Biochemist: What is the target, and what are we starting from?

Structural biologist: It is a SWIM-type domain-containing protein from Paenibacillaceae, perhaps only one domain of it. SWIM domains are known as zinc-binding modules.

Biochemist: Here are the two sequences, the second being a 78-residue minibinder.
Target: MAFYNDYPKYVPVAEKRRKAEKAVEKLRKGNSDIAPVRITGRTVARTWWGKSWCDNLERYADYANRIDRGRSYVRHGAVLDLRLAAGRIAALVQGSASKPYKVEVAIDPLAPGIWQEMVQACAGKIDSLQELAAGKLPAALSELFTMKGKGLFPSPKEIRFSCSCPDGASMCKHVAAVLYGIGARLDDDSALFFTMRNVKMADLVASTIAEKSKDMMTKADGAASGSGRRSRRVLADADLSGKFGIAIDSGDGDGRGRGAANGDGGVT
Starting binder: MSLEKRIELIELIIKSIQEEIDKLQKRLREVAENPYSGSDEEMEPTAAQIRFLLELKREMMEILREVKEEFEKEKRRQ

The two are predicted to dock like this:
């Protein structure tokens, strides 16, 4: 057998995409929930957090040689299915074989110190909760997202992966394609970041809302020694509502607020 | 993020805001009923936080209404 193959065979981009689309159609016959990663623009991701995810992949030199090939794969639709669960990503990637390769990625949970920094960055900021309600990551987290080694983006030591392809390398282009696919998926659904780092968005919301109350409680305990005196007047619930301009519930009954819950004067 | 997921998140935010309001209201009543002066400096900051949270809740409820309307429009198109 004469060896001749010094040049990789060129395959047009349109042909690669068509092959991937046929593979998705075949998979969907067996599972209608198949969710391919599709890149329609010039970049993999368009949001600041999706771009930041992709930029951080490129910034870690450990991945540099495989990242370019993976970027090409994801742009050509080779990530046929990508599913995120708590700390785990499972994906199917079209390669040279007819059967797609299975890729798995495991990502460590957020360290408690980083969790506290997230809470502090968002604490008491109406903008952060409004951004979450709009399906966005709060801009207040952008600095933490890019912080190398200790930020929201997982470091290489926090990521483990495998691929069913015959390539023996620690990271293949199929894994790299999935890592880029995560960035694209985050564009569409920012809440997946919390799922991926094994935190509940509910806990972040509750903690950021409560953080200012915790600070006030600490200061009140400390201030009692110096200037905490005032009249010992006991105020009824109706007096408290009037004096502070707030609705006061009886504590354990139905909410009996009058008219306060019907404001339609929100600003959009 | 899907509109359905956004609705779930906004409802969660509203619930979390309400839980904190309830906690602060209880604390404000406890401070107002306490015969000792040690807690007096807590009252105005607590009331201010309740006012902030009520404003935030109002805004989240408006966003929820808008997202629910869009979700129902999308369901009709399907």
């Amino acid at each position: 057998m004469a060896f001749y193959n010094d040049y990789p065979k060129y395959v047009p981009v349109a042909e690669k995409r068509r092959k991937a689309e046929k593979a998705v159609e075949k998979l969907r016959k067996g599972n209608s929930d198949i969710a391919p990663v599709r890149i329609t623009g010039r970049t993999v991701a368009r949001t600041w957090w999706g771009k930041s995810w992709c930029d951080n992949l490129e910034r870690y030199a450990d991945y540099a040689n495989r990242i370019d090939r993976g970027r090409s794969y994801v742009r050509h639709g080779a990530v046929l299915d990508l599913r995120l669960a708590a700390g785990r990503i499972a994906a199917l990637v079209q390669g040279s074989a007819s059967k797609p390769y299975k890729v798995e990625v495991a990502i460590d949970p957020l360290a408690p110190g980083i969790w506290q920094e997230m809470v502090q960055a968002c604490a008491g900021k109406i903008d952060s909760l409004q951004e979450l309600a709009a399906g966005k990551l709060p801009a207040a987290l952008s600095e933490l997202f890019t912080m190398k080694g200790k930020g929201l983006f997982p470091s290489p030591k926090e990521i483990r992966f495998s691929c069913s392809c015959p390539d023996g390398a620690s990271m293949c282009k199929h894994v790299a394609a999935v890592l880029y696919g995560i960035g694209a998926r985050l564009d569409d659904d920012s809440a997946l970041f919390f799922t991926m780092r094994n935190v509940k968005m509910a806990d972040l919301v509750a903690s950021t809302i409560a953080e200012k109350s915790k600070d006030m409680m600490t200061k009140a305990d400390g201030a009692a020694s110096g200037s905490g005196r005032r009249s010992r007047r006991v105020l009824a619930d109706a007096d408290l509502s009037g004096k502070f301009g707030i609705a006061i519930d009886s504590g354990d009954g139905d909410g009996r607020g009058r008219g306060a819950a019907n404001g339609d004067g929100g600003v959009t | 993020m899907s509109l359905e997921k956004r609705i779930e998140l906004i409802e969660l935010i509203i619930k979390s805001i309400q839980e904190e309001i309830d906690k602060l209201q209880k604390r404000l009543r406890e401070v107002a009923e306490n015969p000792y002066s040690g807690s007096d400096e807590e009252m105005e900051p607590t009331a201010a936080q309740i006012r902030f949270l009520l404003e935030l809740k109002r805004e989240m409820m408006e966003i929820l209404r808008e997202v629910k309307e869009e979700f129902e429009k999308e369901k009709r198109r399907q």

Biochemist: Where does the binder sit?

Structural biologist: Mostly on target helices, over a largely nonpolar surface running from Leu132 and Ala133 through Met201 and Val205 to Ile209 and Met216. Loop residues such as Asp189, Phe244 and Ile246 border it. Two binder helices cover this: helix 1 brings Leu9, Ile13 and Ile17, and helix 2 brings Gln49, Phe52 and Met60. Both the poses and the verdicts on binding come from a structure prediction model's view of the interface; nothing here is a laboratory measurement.

Biochemist: The first mutant carries Q25G and E30D in helix 1 and F71Y in helix 2. What happens?

Structural biologist: It is predicted to bind about as well as the parent, so the starting design remains the parent. Gln25 packs on the target's Ile248, and Gly25 loses that contact. Positions 30 and 71 have no steady target contact before or after. The likely reading is that Gln25's single contact contributes little here, though the pose also shifts.

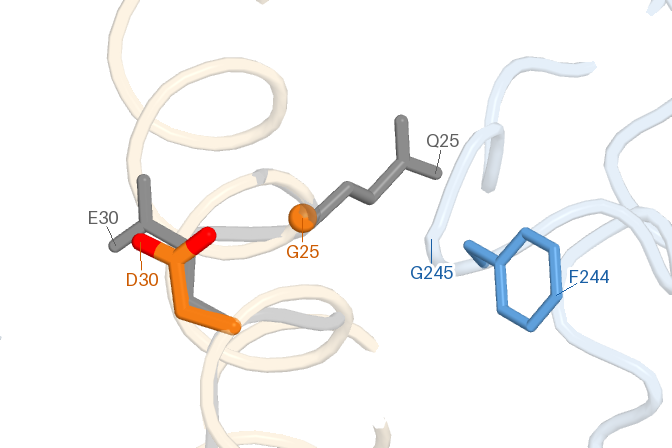
Q25G and E30D near the target's Phe244 and Gly245, with the old side chains gray, the new ones orange and the target's residues blue. In every panel, a dashed line is a polar contact in that particular model; only those that persist from model to model count as bonds in the text.

Biochemist: Next, S2N in the N-terminal loop, with L9I and K26R in helix 1?

Structural biologist: This mutant is predicted to bind far better, and all three edits carry forward into a new parent. Asn2 makes a backbone-to-backbone hydrogen bond with the target's Asp188, a role Met1 held before. Ile9 keeps Leu9's packing on Leu132 and Met201, while residue 26 touches nothing steadily. Elsewhere, Gln49 gains a hydrogen bond to the backbone of Ser213 and packing on Met217, and Phe52 reaches Met216. Those gains probably help, but the three edits can't be separated.

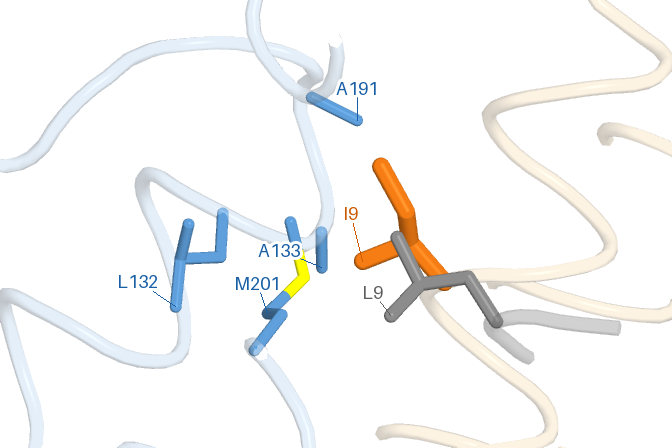
L9I beside the target's Leu132, Ala133, Ala191 and Met201.

Biochemist: On that parent, try R6F in helix 1 with T46V and R58F in helix 2.

Structural biologist: Affinity is expected to drop sharply, and the parent stays. Arg6 packs on the target's Ala134 and its side chain hydrogen-bonds to the backbone of Ala133. Phe6 packs on both alanines but has no polar group to replace that bond, which may be part of the cost. Position 46 keeps only a faint contact with Met217, and position 58 loses a faint one with Thr268. Met1 also lets go of Gly135.

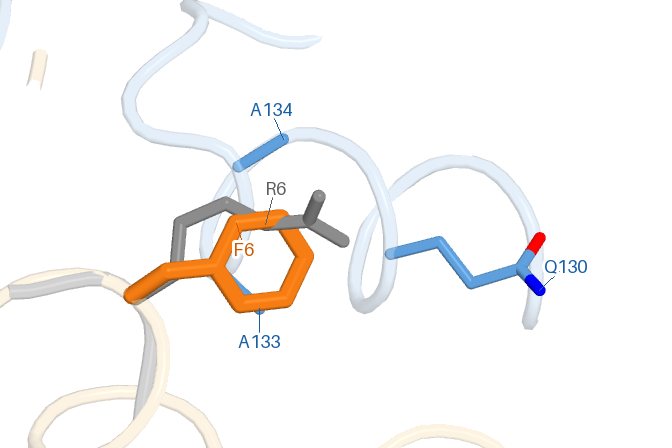
R6F near the target's Gln130, Ala133 and Ala134, with the old binder laid onto the new pose.

Biochemist: What about E20L in helix 1, plus Q49K and R58E in helix 2?

Structural biologist: Worse, by the predictions, so the parent is kept. Glu20 packs on Ile209, Ala210 and Ser213 and hydrogen-bonds to Ser213; Leu20 packs on Ser213 and Met216 without the bond. Gln49 gives up its hydrogen bonds at Ser213, and Lys49 bonds to the backbone of Met216 instead. Glu58 has no steady contact. Losing polar partners at Ser213 plausibly hurts, but the whole pose is different, so no single edit can be blamed.

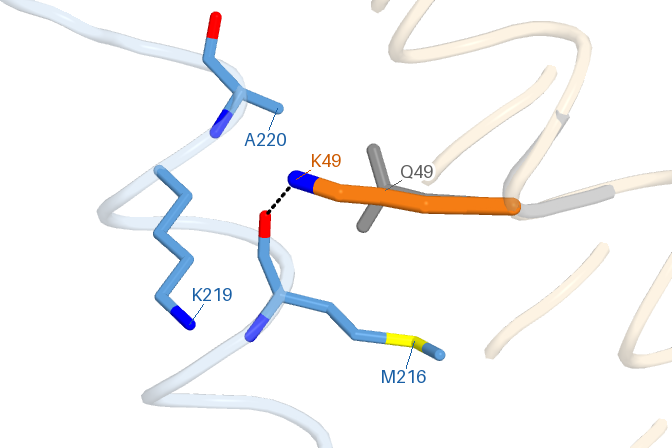
Q49K near the target's Met216, Lys219 and Ala220, with the old binder laid onto the new pose.

Biochemist: Now I13W and S16E in helix 1, with M43L in helix 2?

Structural biologist: This mutant is predicted to bind far worse, and the parent is unchanged. The model doesn't settle on a way for it to sit, so there are no new contacts to compare. In the parent, Ile13 packs on Ala133 and Val205, Ser16 lightly meets Ala202, Val205, Ala206 and Ile209, and Met43 has no steady contact. A bulky Trp and a charged Glu on this nonpolar surface may both be unwelcome.

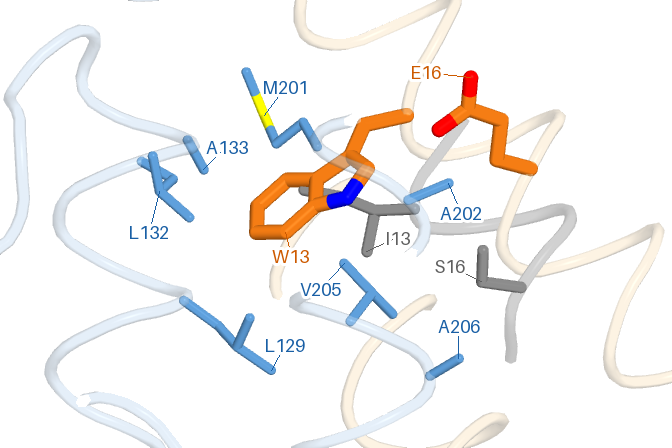
I13W and S16E around the target's Leu129, Leu132, Ala133, Met201, Ala202, Val205 and Ala206.

Biochemist: A helix 2 set, then: A47S, Q49D and L54R.

Structural biologist: The edits are expected to reduce affinity, so they are dropped. Asp49 packs on Met216, but Gln49's hydrogen bonds to Ser213 and its packing on Ser213 and Met217 are gone. Asp is shorter and charged, which may explain that loss. Positions 47 and 54 have no steady target contact either way, so their share is unclear.

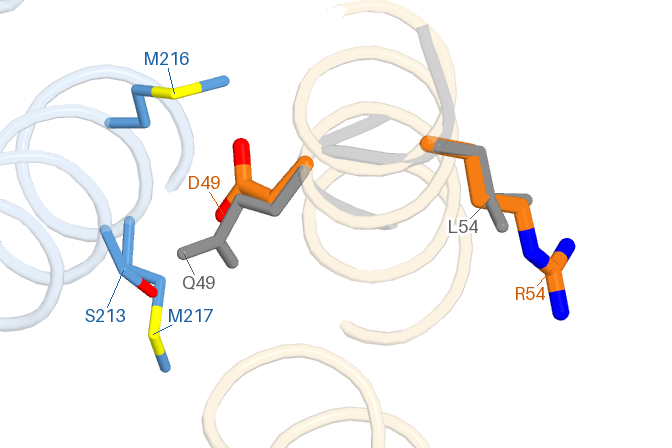
Q49D and L54R near the target's Ser213, Met216 and Met217, with the old binder laid onto the new pose.

Biochemist: How does L28I in helix 1 fare with L53R and L54A in helix 2?

Structural biologist: Much worse binding is predicted, and the parent holds. Again no dependable pose emerges. Leu28 packs on the target's Phe244 in the parent, Leu53 only grazes Ile209, and Leu54 has no steady contact. Putting a charge at 53, next to nonpolar Ile209, is one possible cause, but these contacts are too slight to prove it.

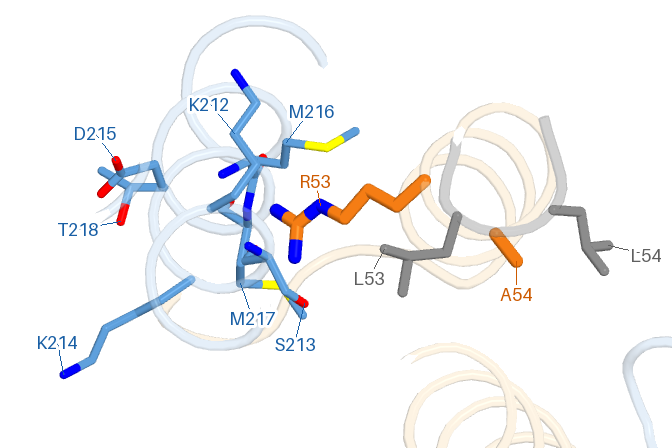
L53R and L54A near the target's Lys212, Ser213, Lys214, Asp215, Met216, Met217 and Thr218, with the mutant laid onto the earlier pose.

Biochemist: And S16F, L24R and Q25E, all in helix 1?

Structural biologist: Affinity is expected to fall a long way; the parent stays put. Phe16 actually packs more firmly than Ser16, on Ala202, Val205 and Ala206. Arg24 keeps Leu24's light touch on Ser213, while Glu25 loses Gln25's light contacts with Ile246 and Ile248. The contacts don't account for so large a drop. What they do show is that extra packing at one position doesn't guarantee a better prediction.

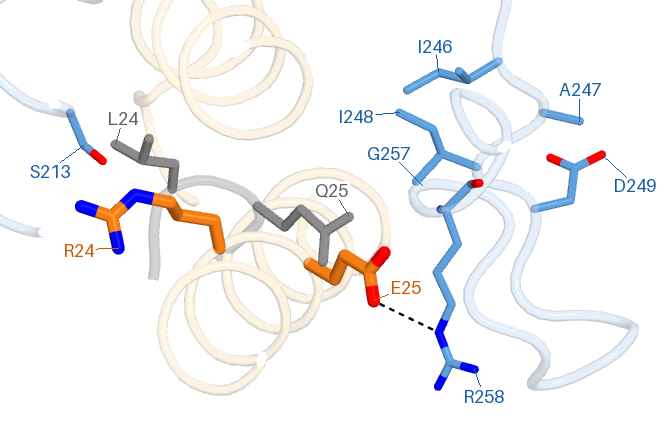
Q25E and L24R near the target's Ser213, Ile246, Ala247, Ile248, Asp249, Gly257 and Arg258.

Biochemist: E20A and Q25K in helix 1, with E44A in helix 2?

Structural biologist: Far worse again in the predictions, and none of it is kept. Ala20 only brushes Ile209, losing the hydrogen bond to Ser213 and most of the packing. Lys25 barely meets Ile246, and Ala44 loses Glu44's packing on Val234. Leu28 and Arg29 gain packing on Leu235, and Arg29 forms a salt bridge with Asp237, yet this doesn't compensate. Ala is probably too small to do Glu20's job.

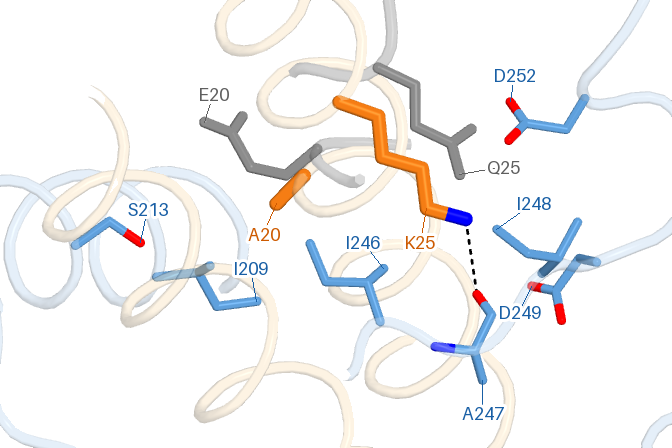
Q25K and E20A near the target's Ile209, Ser213, Ile246, Ala247, Ile248, Asp249 and Asp252.

Biochemist: Three more in helix 1: K5R, I17L and E20R.

Structural biologist: This mutant is predicted to bind better, and it becomes the parent with all three edits. Lys5 packs on the target's Asp189; Arg5 does too, adding a salt bridge with it and packing on Ala191. Leu17 still packs on Ile209. Arg20 keeps the hydrogen bond to Ser213 and the packing on Ile209 and Ala210. Arg51 gains Ile246, while Gln49 loses its bond to Ser213's backbone and its packing on Met217. The opposite charges of Arg5 and Asp189 likely help, though the edits arrive together.

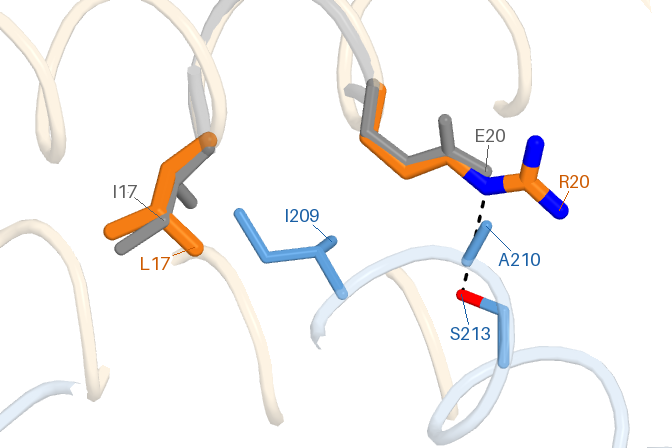
E20R and I17L near the target's Ile209, Ala210 and Ser213.

Biochemist: With Leu17 now in the parent, what do L17E and A32S in helix 1 do alongside L53R in helix 2?

Structural biologist: They are predicted to make binding far worse, so the parent stands. No trustworthy pose comes out. The parent's Leu17 packs on Ile209, Ala32 lightly touches Leu235 and Leu240, and Leu53 grazes Ile209 and Ser213. Glu17 would set a charge against nonpolar Ile209, a plausible problem, but Arg53 is present too.

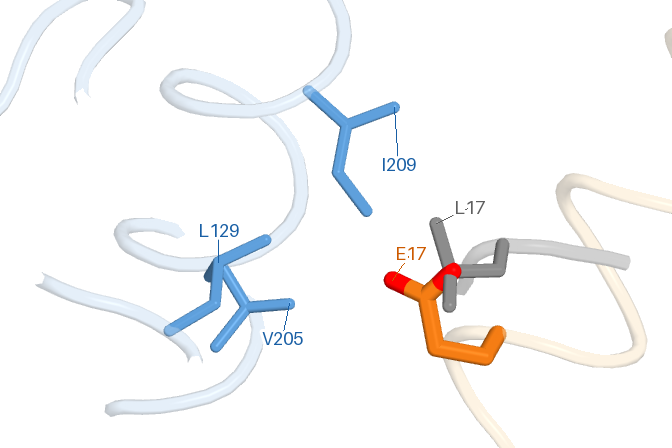
L17E near the target's Leu129, Val205 and Ile209, with the mutant laid onto the earlier pose.

Biochemist: S16A in helix 1, with D40E and M61E in helix 2?

Structural biologist: No real change in affinity is expected, and the parent is retained. Ala16 keeps light contact with Val205 and Ile209, losing only Ala206. Asp40 lightly touches Arg230 and Ser231, whereas Glu40 packs on Arg232. Position 61 has no steady contact. Small, nonpolar Ala probably suits the spot about as well as Ser.

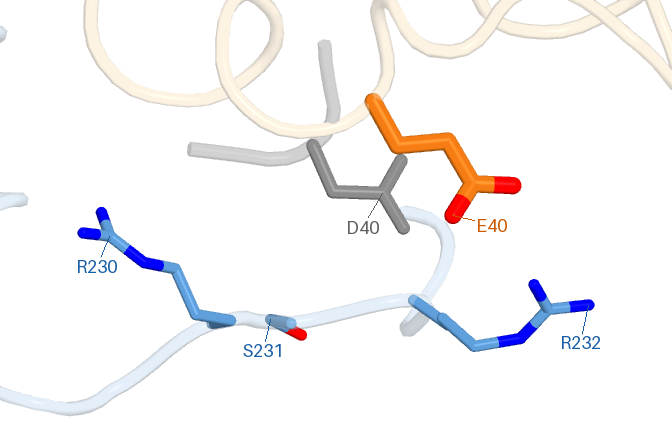
D40E near the target's Arg230, Ser231 and Arg232.

Biochemist: Then I9A, E11R and L17W, all in helix 1?

Structural biologist: A large loss of affinity is predicted, leaving the parent in place. The model finds no convincing pose. In the parent, Ile9 packs on Leu132 and Met201, Leu17 packs on Ile209, and Glu11 has no steady contact. Ala9 is too small to fill Ile9's place and Trp17 is much bulkier than Leu, so either could contribute.

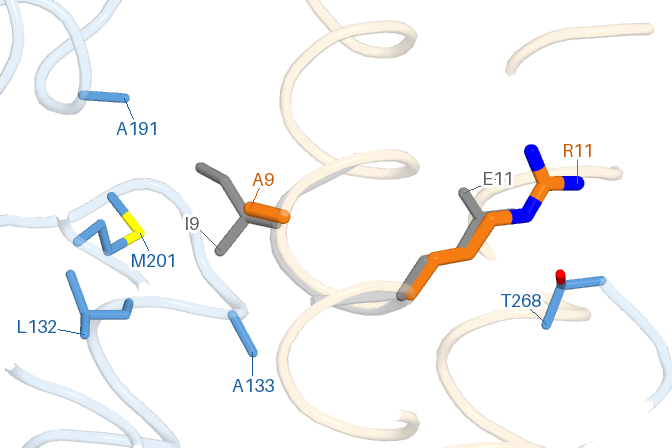
I9A and E11R near the target's Leu132, Ala133, Ala191, Met201 and Thr268, with the mutant laid onto the earlier pose.

Biochemist: P35A in the loop, with L53R and K68L in helix 2?

Structural biologist: Predicted binding is far worse, and the parent remains. The pose is again unreliable. Pro35 and Lys68 have no steady target contact in the parent, and Leu53 only skims Ile209 and Ser213. Arg's charge near Ile209 may matter, but the contacts alone don't explain a loss this large.

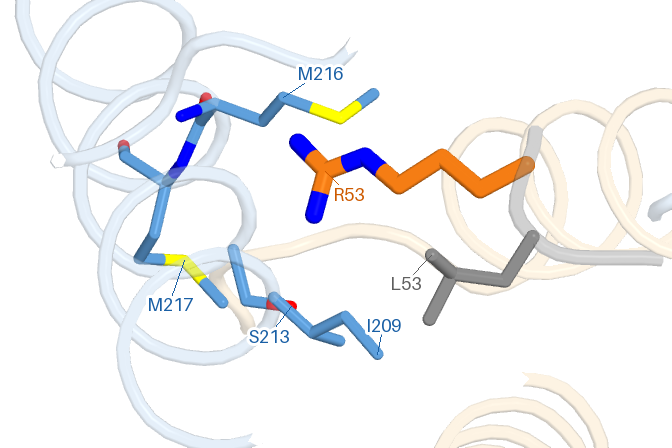
L53R near the target's Ile209, Ser213, Met216 and Met217, with the mutant laid onto the earlier pose.

Biochemist: So which design comes out best?

Structural biologist: The parent carrying S2N, K5R, L9I, I17L, E20R and K26R. It is predicted to bind far better than the starting design.
Best design: MNLERRIEIIELIIKSLQERIDKLQRRLREVAENPYSGSDEEMEPTAAQIRFLLELKREMMEILREVKEEFEKEKRRQ

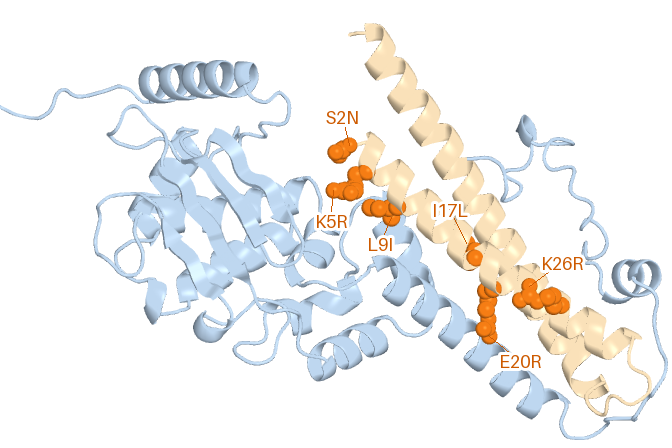
The whole complex, target pale blue and binder pale orange, with side chains that differ from the start as orange spheres.

Biochemist: What does this target want from a binder?

Structural biologist: Along helix 1, the predictions favor mid-sized nonpolar side chains at 9, 13 and 17, facing Leu132, Met201, Ala133, Val205 and Ile209. Leu and Ile both serve at 9 and 17. Mutants with Ala9, Trp13, Trp17 or Glu17 all fail, though always with other edits present. Position 16 tolerates Ser or Ala; the mutants with Phe or Glu there do badly.

Around that core, they favor Arg5 facing Asp189, Arg6 bonding to Ala133's backbone, and a side chain at 20 that both packs on Ile209 and hydrogen-bonds to Ser213. Glu and Arg manage that; Leu and Ala don't.

On helix 2, they favor Gln49 at Ser213 over Lys or Asp, with Phe52 on Ile126 and Met216, and Arg51 bonding to Phe244's backbone. Leu53 is best left alone: all three mutants with Arg53 are predicted to bind far worse, though never with that edit by itself. At 25, Gly costs little, while the mutants with Glu or Lys fare badly in mixed company. In short, the predictions favor keeping the nonpolar core snug, placing polar groups where they have partners, and avoiding charge or excess bulk against the helices.